The target is a PqqD family protein from Sphingomonadales.

Target sequence: MTIESECTIRKSENFVETVVDEELVLMHIVDGRFYALKDTGRHAWKLLDEHARFGDLVEAVCGDYDVSEKTCREELGRLFDDLRERTLVSIDC

Starting nanobody (both chains numbered sequentially): EVQLQASGGGFVQPGGSLRLSCAASGSLSSLFLVGWFRQAPGKEREFVSAIFNSKKTVSYYADSVKGRFTISRDNSKNTVYLQMNSLRAEDTATYYCAPLQSLSDESGYRYWGQGTQVTVSS

Predicted structure:
Amino acid sequence: MTIESECTIRKSENFVETVVDEELVLMHIVDGRFYALKDTGRHAWKLLDEHARFGDLVEAVCGDYDVSEKTCREELGRLFDDLRERTLVSIDC
Amino acid sequence: EVQLQASGGGFVQPGGSLRLSCAASGSLSSLFLVGWFRQAPGKEREFVSAIFNSKKTVSYYADSVKGRFTISRDNSKNTVYLQMNSLRAEDTATYYCAPLQSLSDESGYRYWGQGTQVTVSS
């Protein structure tokens, strides 16, 4: 799935989150499956509290790392697509 | 492979208490976390509580049991406990303990093993 810059991304309410040994752990309320985010993934997750537009998220994340915007956009797109499939976020285009 | 065995179930009246044990066949400290689940007849299995293998103890509880159940870990005995207080009829179920794996484990499959029956009835 291709996520365009104007798409909006929002956290779901199907989880609880906590920090365990510097990893952000998200646990799905119903089945108890958990997800751990670290490094860029944890950073991107926290930025969802401040930005909803994918383009804004790409700019915010990529400004903190020495990678091309194209690479960053592709990696964030995969991350958010994975989170959407696991019902941790919703994506409106 | 570390196997988990649930035990300690029984018959108890409403308001009573039970402590369940989840014994590991190997080193409990090698598991990222251990969770308790339960399944009543005709119902889907549901999450009850989880405890992490972390520097500071971190635990989670489903809303339906929060304040009544306490999960704990004793690594020297390779056992996770679930202390269940103020039991209600709706807590009647088979209780299972299982390791919870990280997101990088795409299988989603869990080996549930045998559970332990908890029956709360007047």
């Amino acid at each position: 799935m291709t996520i365009e810059s104007e798409c909006t991304i929002r956290k779901s309410e199907n989880f609880v989150e906590t920090v365990v040994d510097e990893e952000l752990v998200l646990m799905h309320i119903v089945d108890g499956r958990f997800y751990a985010l670290k490094d860029t993934g944890r950073h991107a997750w926290k930025l969802l509290d401040e930005h909803a537009r994918f383009g804004d998220l790409v700019e915010a994340v990529c400004g903190d790392y020495d990678v091309s915007e194209k690479t960053c956009r592709e990696e964030l797109g995969r991350l958010f697509d994975d989170l959407r499939e696991r019902t941790l976020v919703s994506i409106d285009c | 492979e570390v196997q988990l065995q649930a035990s300690g179930g029984g018959f108890v009246q409403p308001g009573g208490s039970l402590r369940l044990s989840c014994a590991a066949s190997g080193s409990l400290s090698s598991l990222f976390l251990v969770g308790w689940f339960r399944q009543a007849p005709g119902k889907e299995r549901e999450f009850v509580s989880a405890i992490f293998n972390s520097k500071k103890t971190v635990s989670y509880y489903a809303d339906s049991v929060k304040g009544r159940f306490t999960i704990s870990r004793d690594n020297s005995k390779n056992t996770v406990y679930l202390q269940m207080n103020s039991l209600r009829a709706e807590d009647t179920a088979t209780y299972y303990c299982a390791p919870l794996q990280s997101l990088s484990d795409e299988s989603g499959y869990r080996y549930w093993g045998q559970g332990t029956q908890v029956t709360v009835s007047s």

Every effect described here, like every structure, is computed by modelling the interface rather than measured.

Does Q101N, in the binder's CDR3, compromise binding relative to the starting design?

Prediction: Yes, it compromises it. Asparagine keeps the amide but shortens its reach. Neither design has a reliable placement on the target, so contacts cannot explain the drop. The start remains the incumbent, the best design so far.

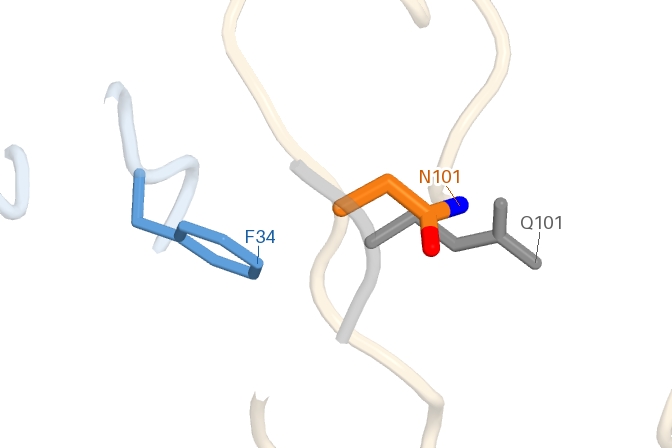
Q101N near target F34, with the old side chain in gray, the new one in orange and target residues in blue. In every panel, a dashed line is a polar contact in that particular model; the text follows the consensus of the predictions, so the two can differ.

What is the call on L103F, also in CDR3: keep, cut, or indifferent?

Prediction: Indifferent; binding is about flat. With either leucine or the larger aromatic ring, the binder finds no dependable pose, so the tie says little about this position. The incumbent stays.

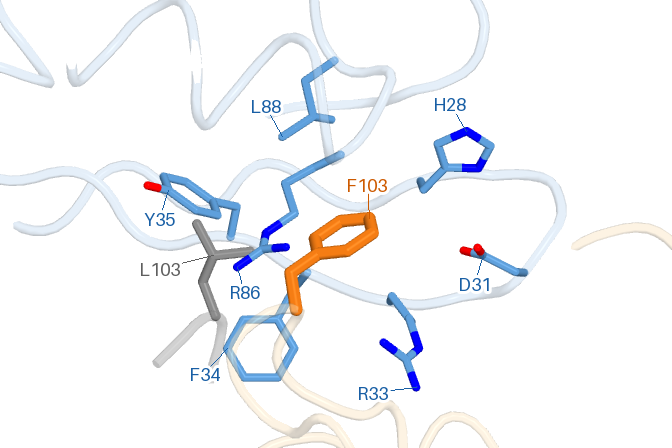
L103F with target residues including R33, F34 and Y35.

Is the combination of K55R and V58T in CDR2 and L100M in CDR3 an upgrade?

Prediction: Yes, a large upgrade. A defined pose emerges. The binder's R55 lies against target D21, forming a salt bridge and a backbone hydrogen bond. Its T58 touches target V20, while M100 rests on target M27 and G32.

Flexible, unbranched methionine may suit that nonpolar patch of strand, but no edit can take sole credit. All three carry forward in the new incumbent.

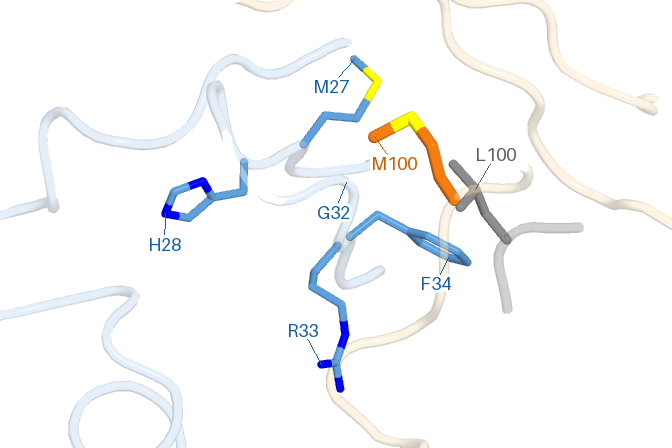
L100M with target M27, H28, G32, R33 and F34.

Do F52D in CDR2 and S102G in CDR3 together weaken or strengthen the binder's grip?

Prediction: They weaken it greatly. The incumbent's F52 covers target T18, V20, V25 and M27, and its S102 sits against target F34. The variant has no trustworthy pose. Aspartate puts a charge on a mostly hydrophobic surface, and glycine may loosen the loop. Either could be responsible, and neither is kept.

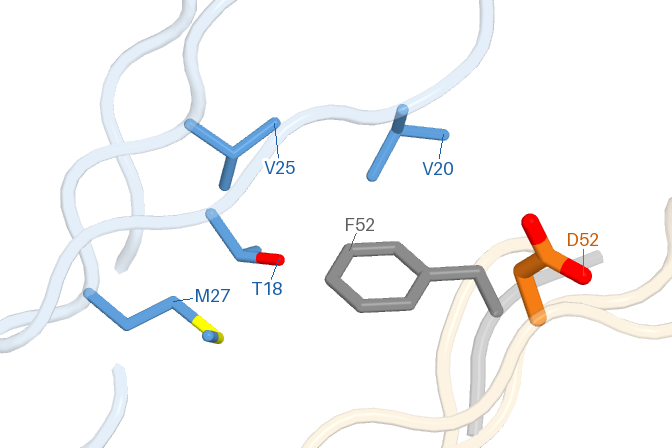
F52D with target T18, V20, V25 and M27.

Which tag fits L103F, now made on this incumbent: better, worse, or tie?

Prediction: Worse. The binder's L103 nestles among target F15, R33, F34, Y35 and L88, with backbone hydrogen bonds to F34 and R86. Phenylalanine keeps the F34 bond and touches H28 and D31, but gives up F15, L88 and the R86 bond.

Elsewhere, binder Q101 loses its backbone bond to target G32, and framework residues F37 and W112 lose target V30 and D31, respectively. The ring probably fits only by shifting the binder. Leucine stays.

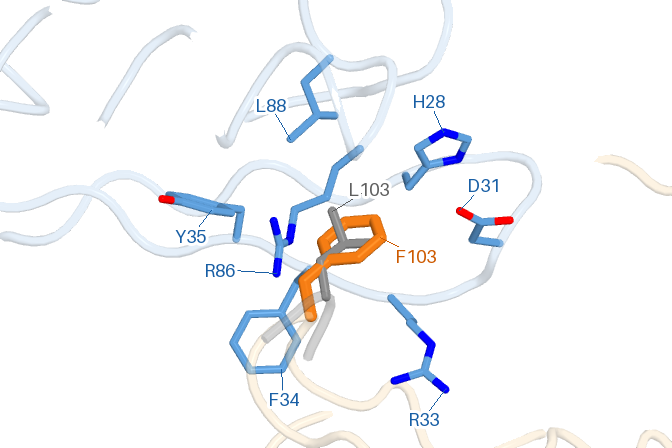
L103F with target H28, D31, R33, F34, Y35, R86 and L88.

Do L28I in CDR1, R55K and M100L together compromise binding?

Prediction: Yes, severely. The incumbent's L28 has no lasting target contact, whereas R55 engages target D21 and M100 meets target M27 and G32. The variant cannot be placed reliably. Both poorly placed earlier designs and this one have leucine at 100, which makes methionine's loss a suspect, though the edits are not separated. All are dropped.

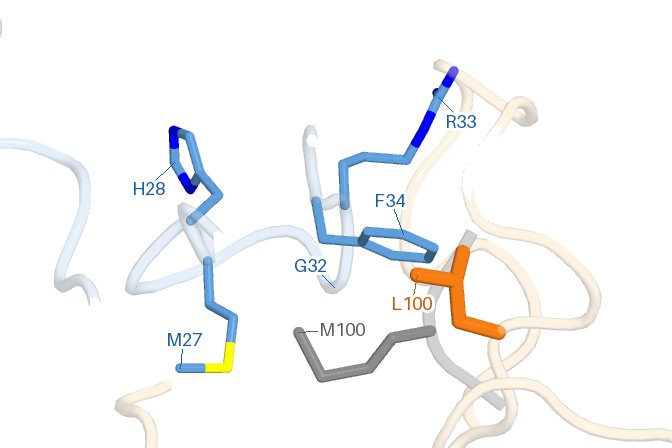
M100L, laid onto the incumbent's pose, with target M27, H28, G32, R33 and F34.

What is the call on R55I with the CDR3 edit D105H: keep, cut, or indifferent?

Prediction: Cut; binding worsens. Binder I55 retains the contact and backbone hydrogen bond with target D21, but has no charge to offer it. Binder D105 only grazes target R33, and H105 makes no consistent contact. Each edit removes a charge near an opposite one on the target, which may matter, but their effects cannot be told apart.

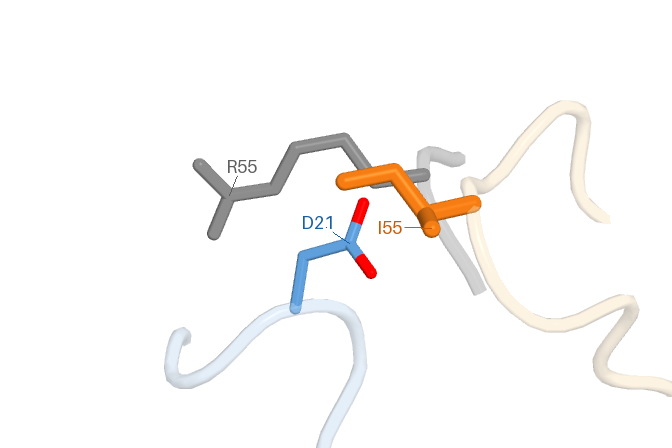
R55I beside target D21.

Is F32I, in CDR1, an upgrade over the incumbent?

Prediction: No, it is a large downgrade. The binder's F32 lies against target F34, and with isoleucine the pose becomes uncertain. Hydrophobicity alone seems insufficient: a short, branched side chain probably cannot replace a flat ring against this aromatic partner. F32 stays.

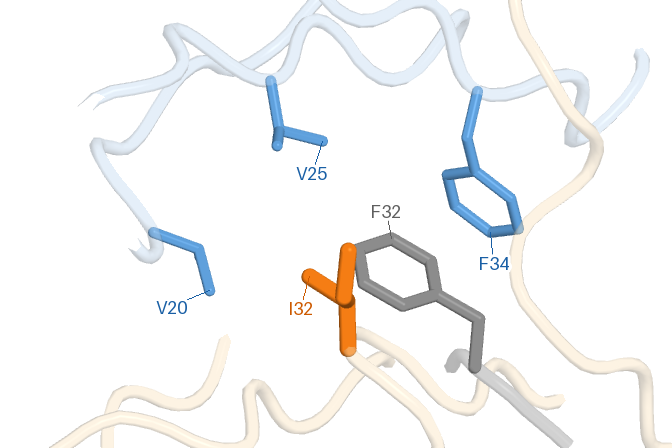
F32I with target V20, V25 and F34.

Do L33F in CDR1 and M100E together weaken or strengthen the grip?

Prediction: They weaken it sharply. The incumbent's L33 touches target M27 and F34, and its M100 shares M27 and reaches G32. No convincing pose survives the edits. Phenylalanine may crowd this shared patch, while glutamate would bring a charge into nonpolar surroundings. Either explanation is plausible, and both edits are discarded.

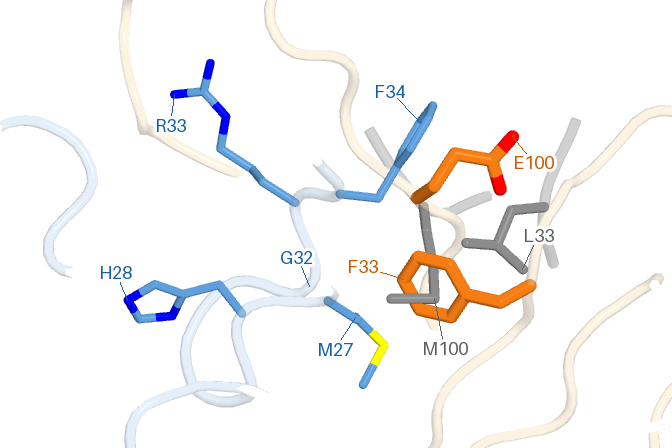
M100E and L33F with target M27, H28, G32, R33 and F34.

Which tag fits S104V, in CDR3: better, worse, or tie?

Prediction: Worse. Binder S104 just brushes target Y35 and R86. Valine makes fuller contact with Y35, but in the framework F37 loses target V30, and F47 loses target V16 and M27. The local gain seems to come at the cost of how the whole binder sits, so serine stays.

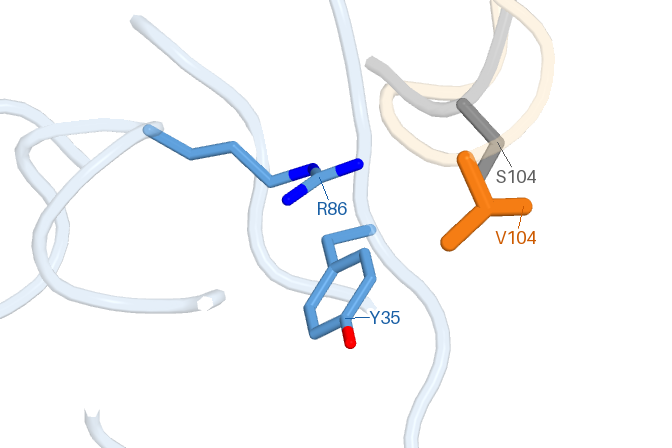
S104V with target Y35 and R86.

Does L33A compromise binding relative to the incumbent?

Prediction: No, it is an improvement. Alanine gives up leucine's contacts with target M27 and F34, but other binder residues adjust. M100 now reaches target F34, F37 trades target V30 for D31, and F47 trades target V16 for G32. Binder Q101 loses its backbone bond to G32.

A smaller residue at 33 may give its neighbours room to settle, even though it makes no steady contact itself. L33A joins the incumbent.

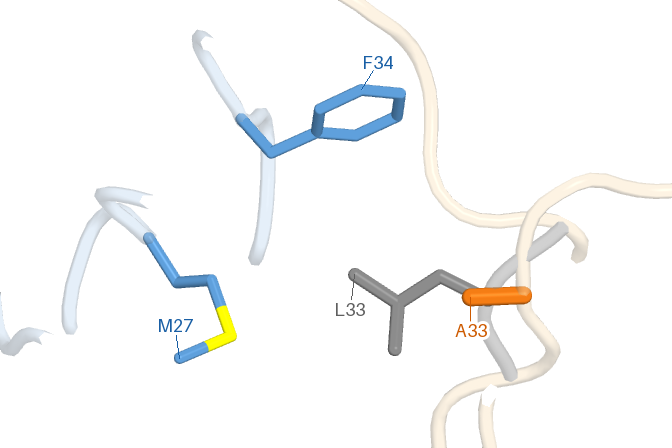
L33A with target M27 and F34.

What is the call on S54H in CDR2 with S102L: keep, cut, or indifferent?

Prediction: Cut; binding is much worse. The binder's S54 skims target V20 and D21, and its S102 abuts target F34. With both serines enlarged, the binder has no settled placement. There may be too little room at either site, and the pair does not reveal which.

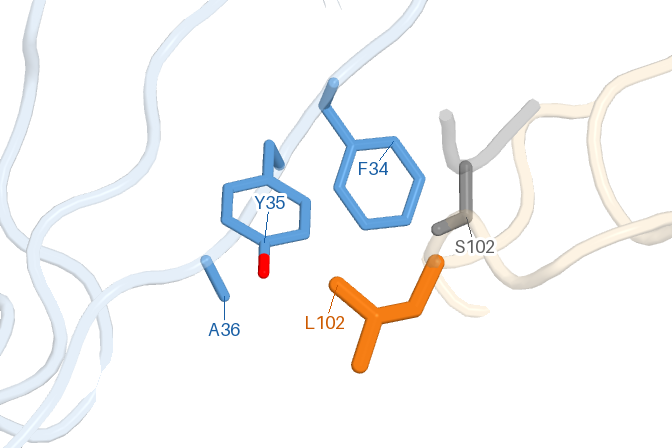
S102L, laid onto the incumbent's pose, with target F34, Y35 and A36.

Is F52L with S102P an upgrade over the incumbent?

Prediction: No, it is a steep downgrade. The incumbent's F52 spans target T18, V20 and M27, and S102 meets target F34. The variant lacks a reliable pose. Leucine offers less surface than the ring, and proline could distort CDR3 just where its backbone pairs with the target's. Blame cannot be divided, and neither edit carries forward.

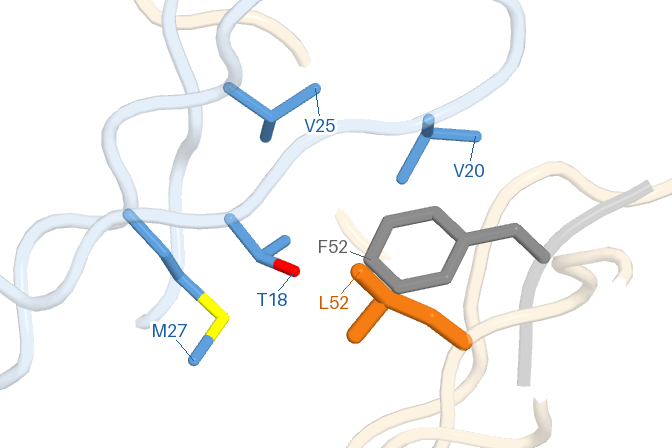
F52L with target T18, V20, V25 and M27.

Does F32K weaken or strengthen the grip?

Prediction: It weakens it greatly. In this incumbent, F32 touches target V25 and F34. Lysine still reaches F34 and adds a salt bridge to target E23, but loses V25. Binder F37 also comes away from target D31 and G32, and R55 no longer rests against target D21.

The new charge pair apparently cannot replace the ring's fit. As with isoleucine, the result points to a need for aromatic shape, and F32 stays.

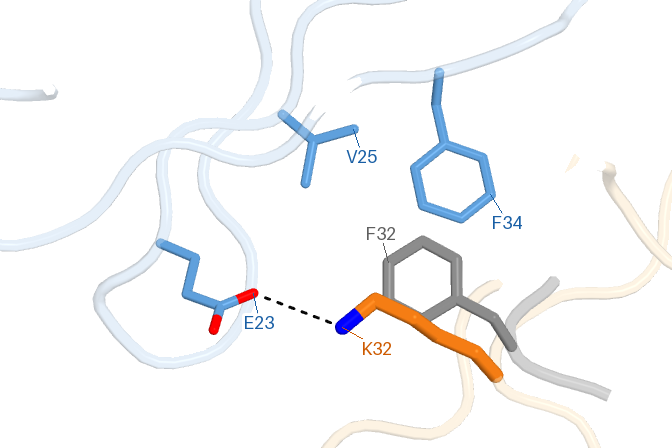
F32K with target E23, V25 and F34.

Which tag fits K56S and T58V in CDR2 combined with Q101R: better, worse, or tie?

Prediction: Worse, by a wide margin. The CDR2 contacts change little: binder position 56 still grazes target D21, and 58 still touches V20. Binder R101 keeps the backbone bond to target F34 but loses glutamine's hydrogen bond to R33. Binder G108 also loses its bond to R33, and L103 leaves target F15.

Repulsion between the two arginines is a plausible cause, though Q101R is not tested alone. The incumbent stands.

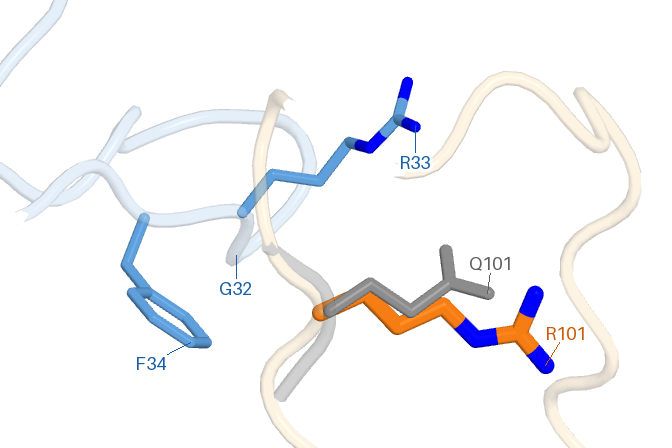
Q101R with target G32, R33 and F34.

Does S102I compromise binding relative to the incumbent?

Prediction: Yes, badly. Serine fits against target F34, whereas isoleucine leaves the pose unresolved. This lone edit shows that position 102 is sensitive in itself. Since designs with glycine, leucine and proline there also fare poorly, the site may need both small size and serine's backbone preferences. S102 stays.

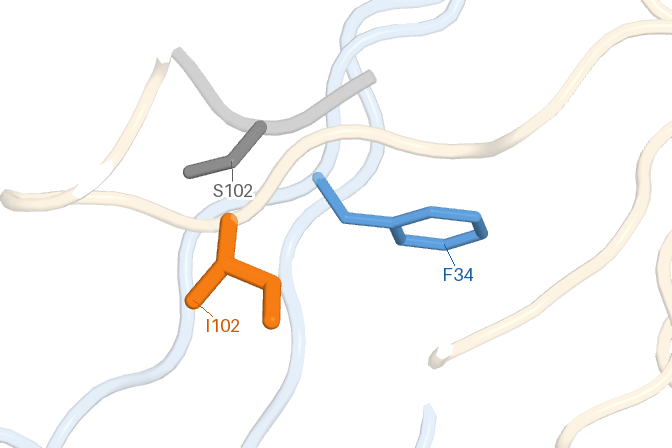
S102I beside target F34.

What is the call on R55K with T57P, both in CDR2: keep, cut, or indifferent?

Prediction: Indifferent; binding is essentially flat. Binder K55 loses the salt bridge to target D21 but retains the contact and backbone hydrogen bond, and K56 gains a backbone bond to D21. Position 57 has no regular target contact before or after.

In CDR3, G108 loses its bond to target R33, while R110 moves away from that like charge. Gains and losses may cancel, and the incumbent is unchanged.

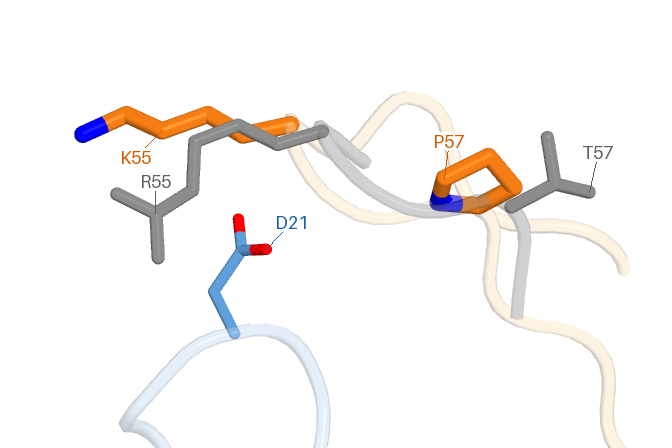
R55K and T57P near target D21.

Is R55K with the CDR3 edit Y109E an upgrade over the incumbent?

Prediction: Yes, it is an upgrade. Binder K55 again holds target D21 without the salt bridge, so that bridge appears dispensable. Neither tyrosine nor glutamate at 109 touches the target steadily, but framework W112 gains contact with target D31.

The tie for R55K with T57P hints that Y109E contributes, perhaps by offsetting positive charge near target R33. Neither edit is isolated, however, and the contacts do not clearly explain the gain. Both carry forward.

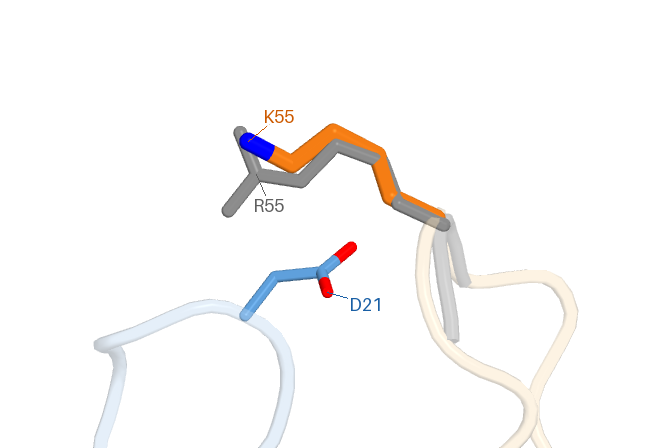
R55K beside target D21.

This design is the overall best, with a confidently modelled interface and far better predicted binding than the start. Its net edits are L33A, V58T, L100M and Y109E.

Final sequence: EVQLQASGGGFVQPGGSLRLSCAASGSLSSLFAVGWFRQAPGKEREFVSAIFNSKKTTSYYADSVKGRFTISRDNSKNTVYLQMNSLRAEDTATYYCAPMQSLSDESGERYWGQGTQVTVSS

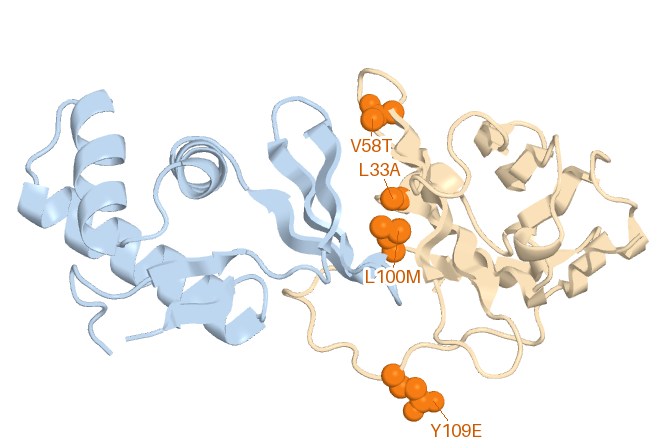
The whole final complex, with the target pale blue, the binder pale orange and side chains that differ from the start as orange spheres.

For this target, the predictions favor a binder that covers the mostly hydrophobic strand surface around M27 and F34. On the binder, that means aromatic F32 against target F34, aromatic F52 across target T18, V20 and M27, and flexible, nonpolar M100 over target M27, G32 and F34. The evidence for F32 comes from lone edits, while that for F52 and M100 comes from combinations.

In CDR3, they favor neutral Q101 and L103 pairing backbones with target F34, with a small serine between them and another at 104. Leucine at 103 also reaches target F15, Y35, R86 and L88. Alanine is preferred to leucine at binder position 33, and either lysine or arginine serves at 55 beside target D21. Framework residues F37, E44, F47, Y60 and W112 extend the interface over target V16, T18, M27 and I29 through G32.

The predictions disfavor losing the ring at binder position 32 and adding bulk at 102, 103 or 104. More tentatively, they warn against bulk at 33, negative charge at 52 or 100, and positive charge at 101 near target R33. A new local contact is favored only when the rest of the interface stays well seated.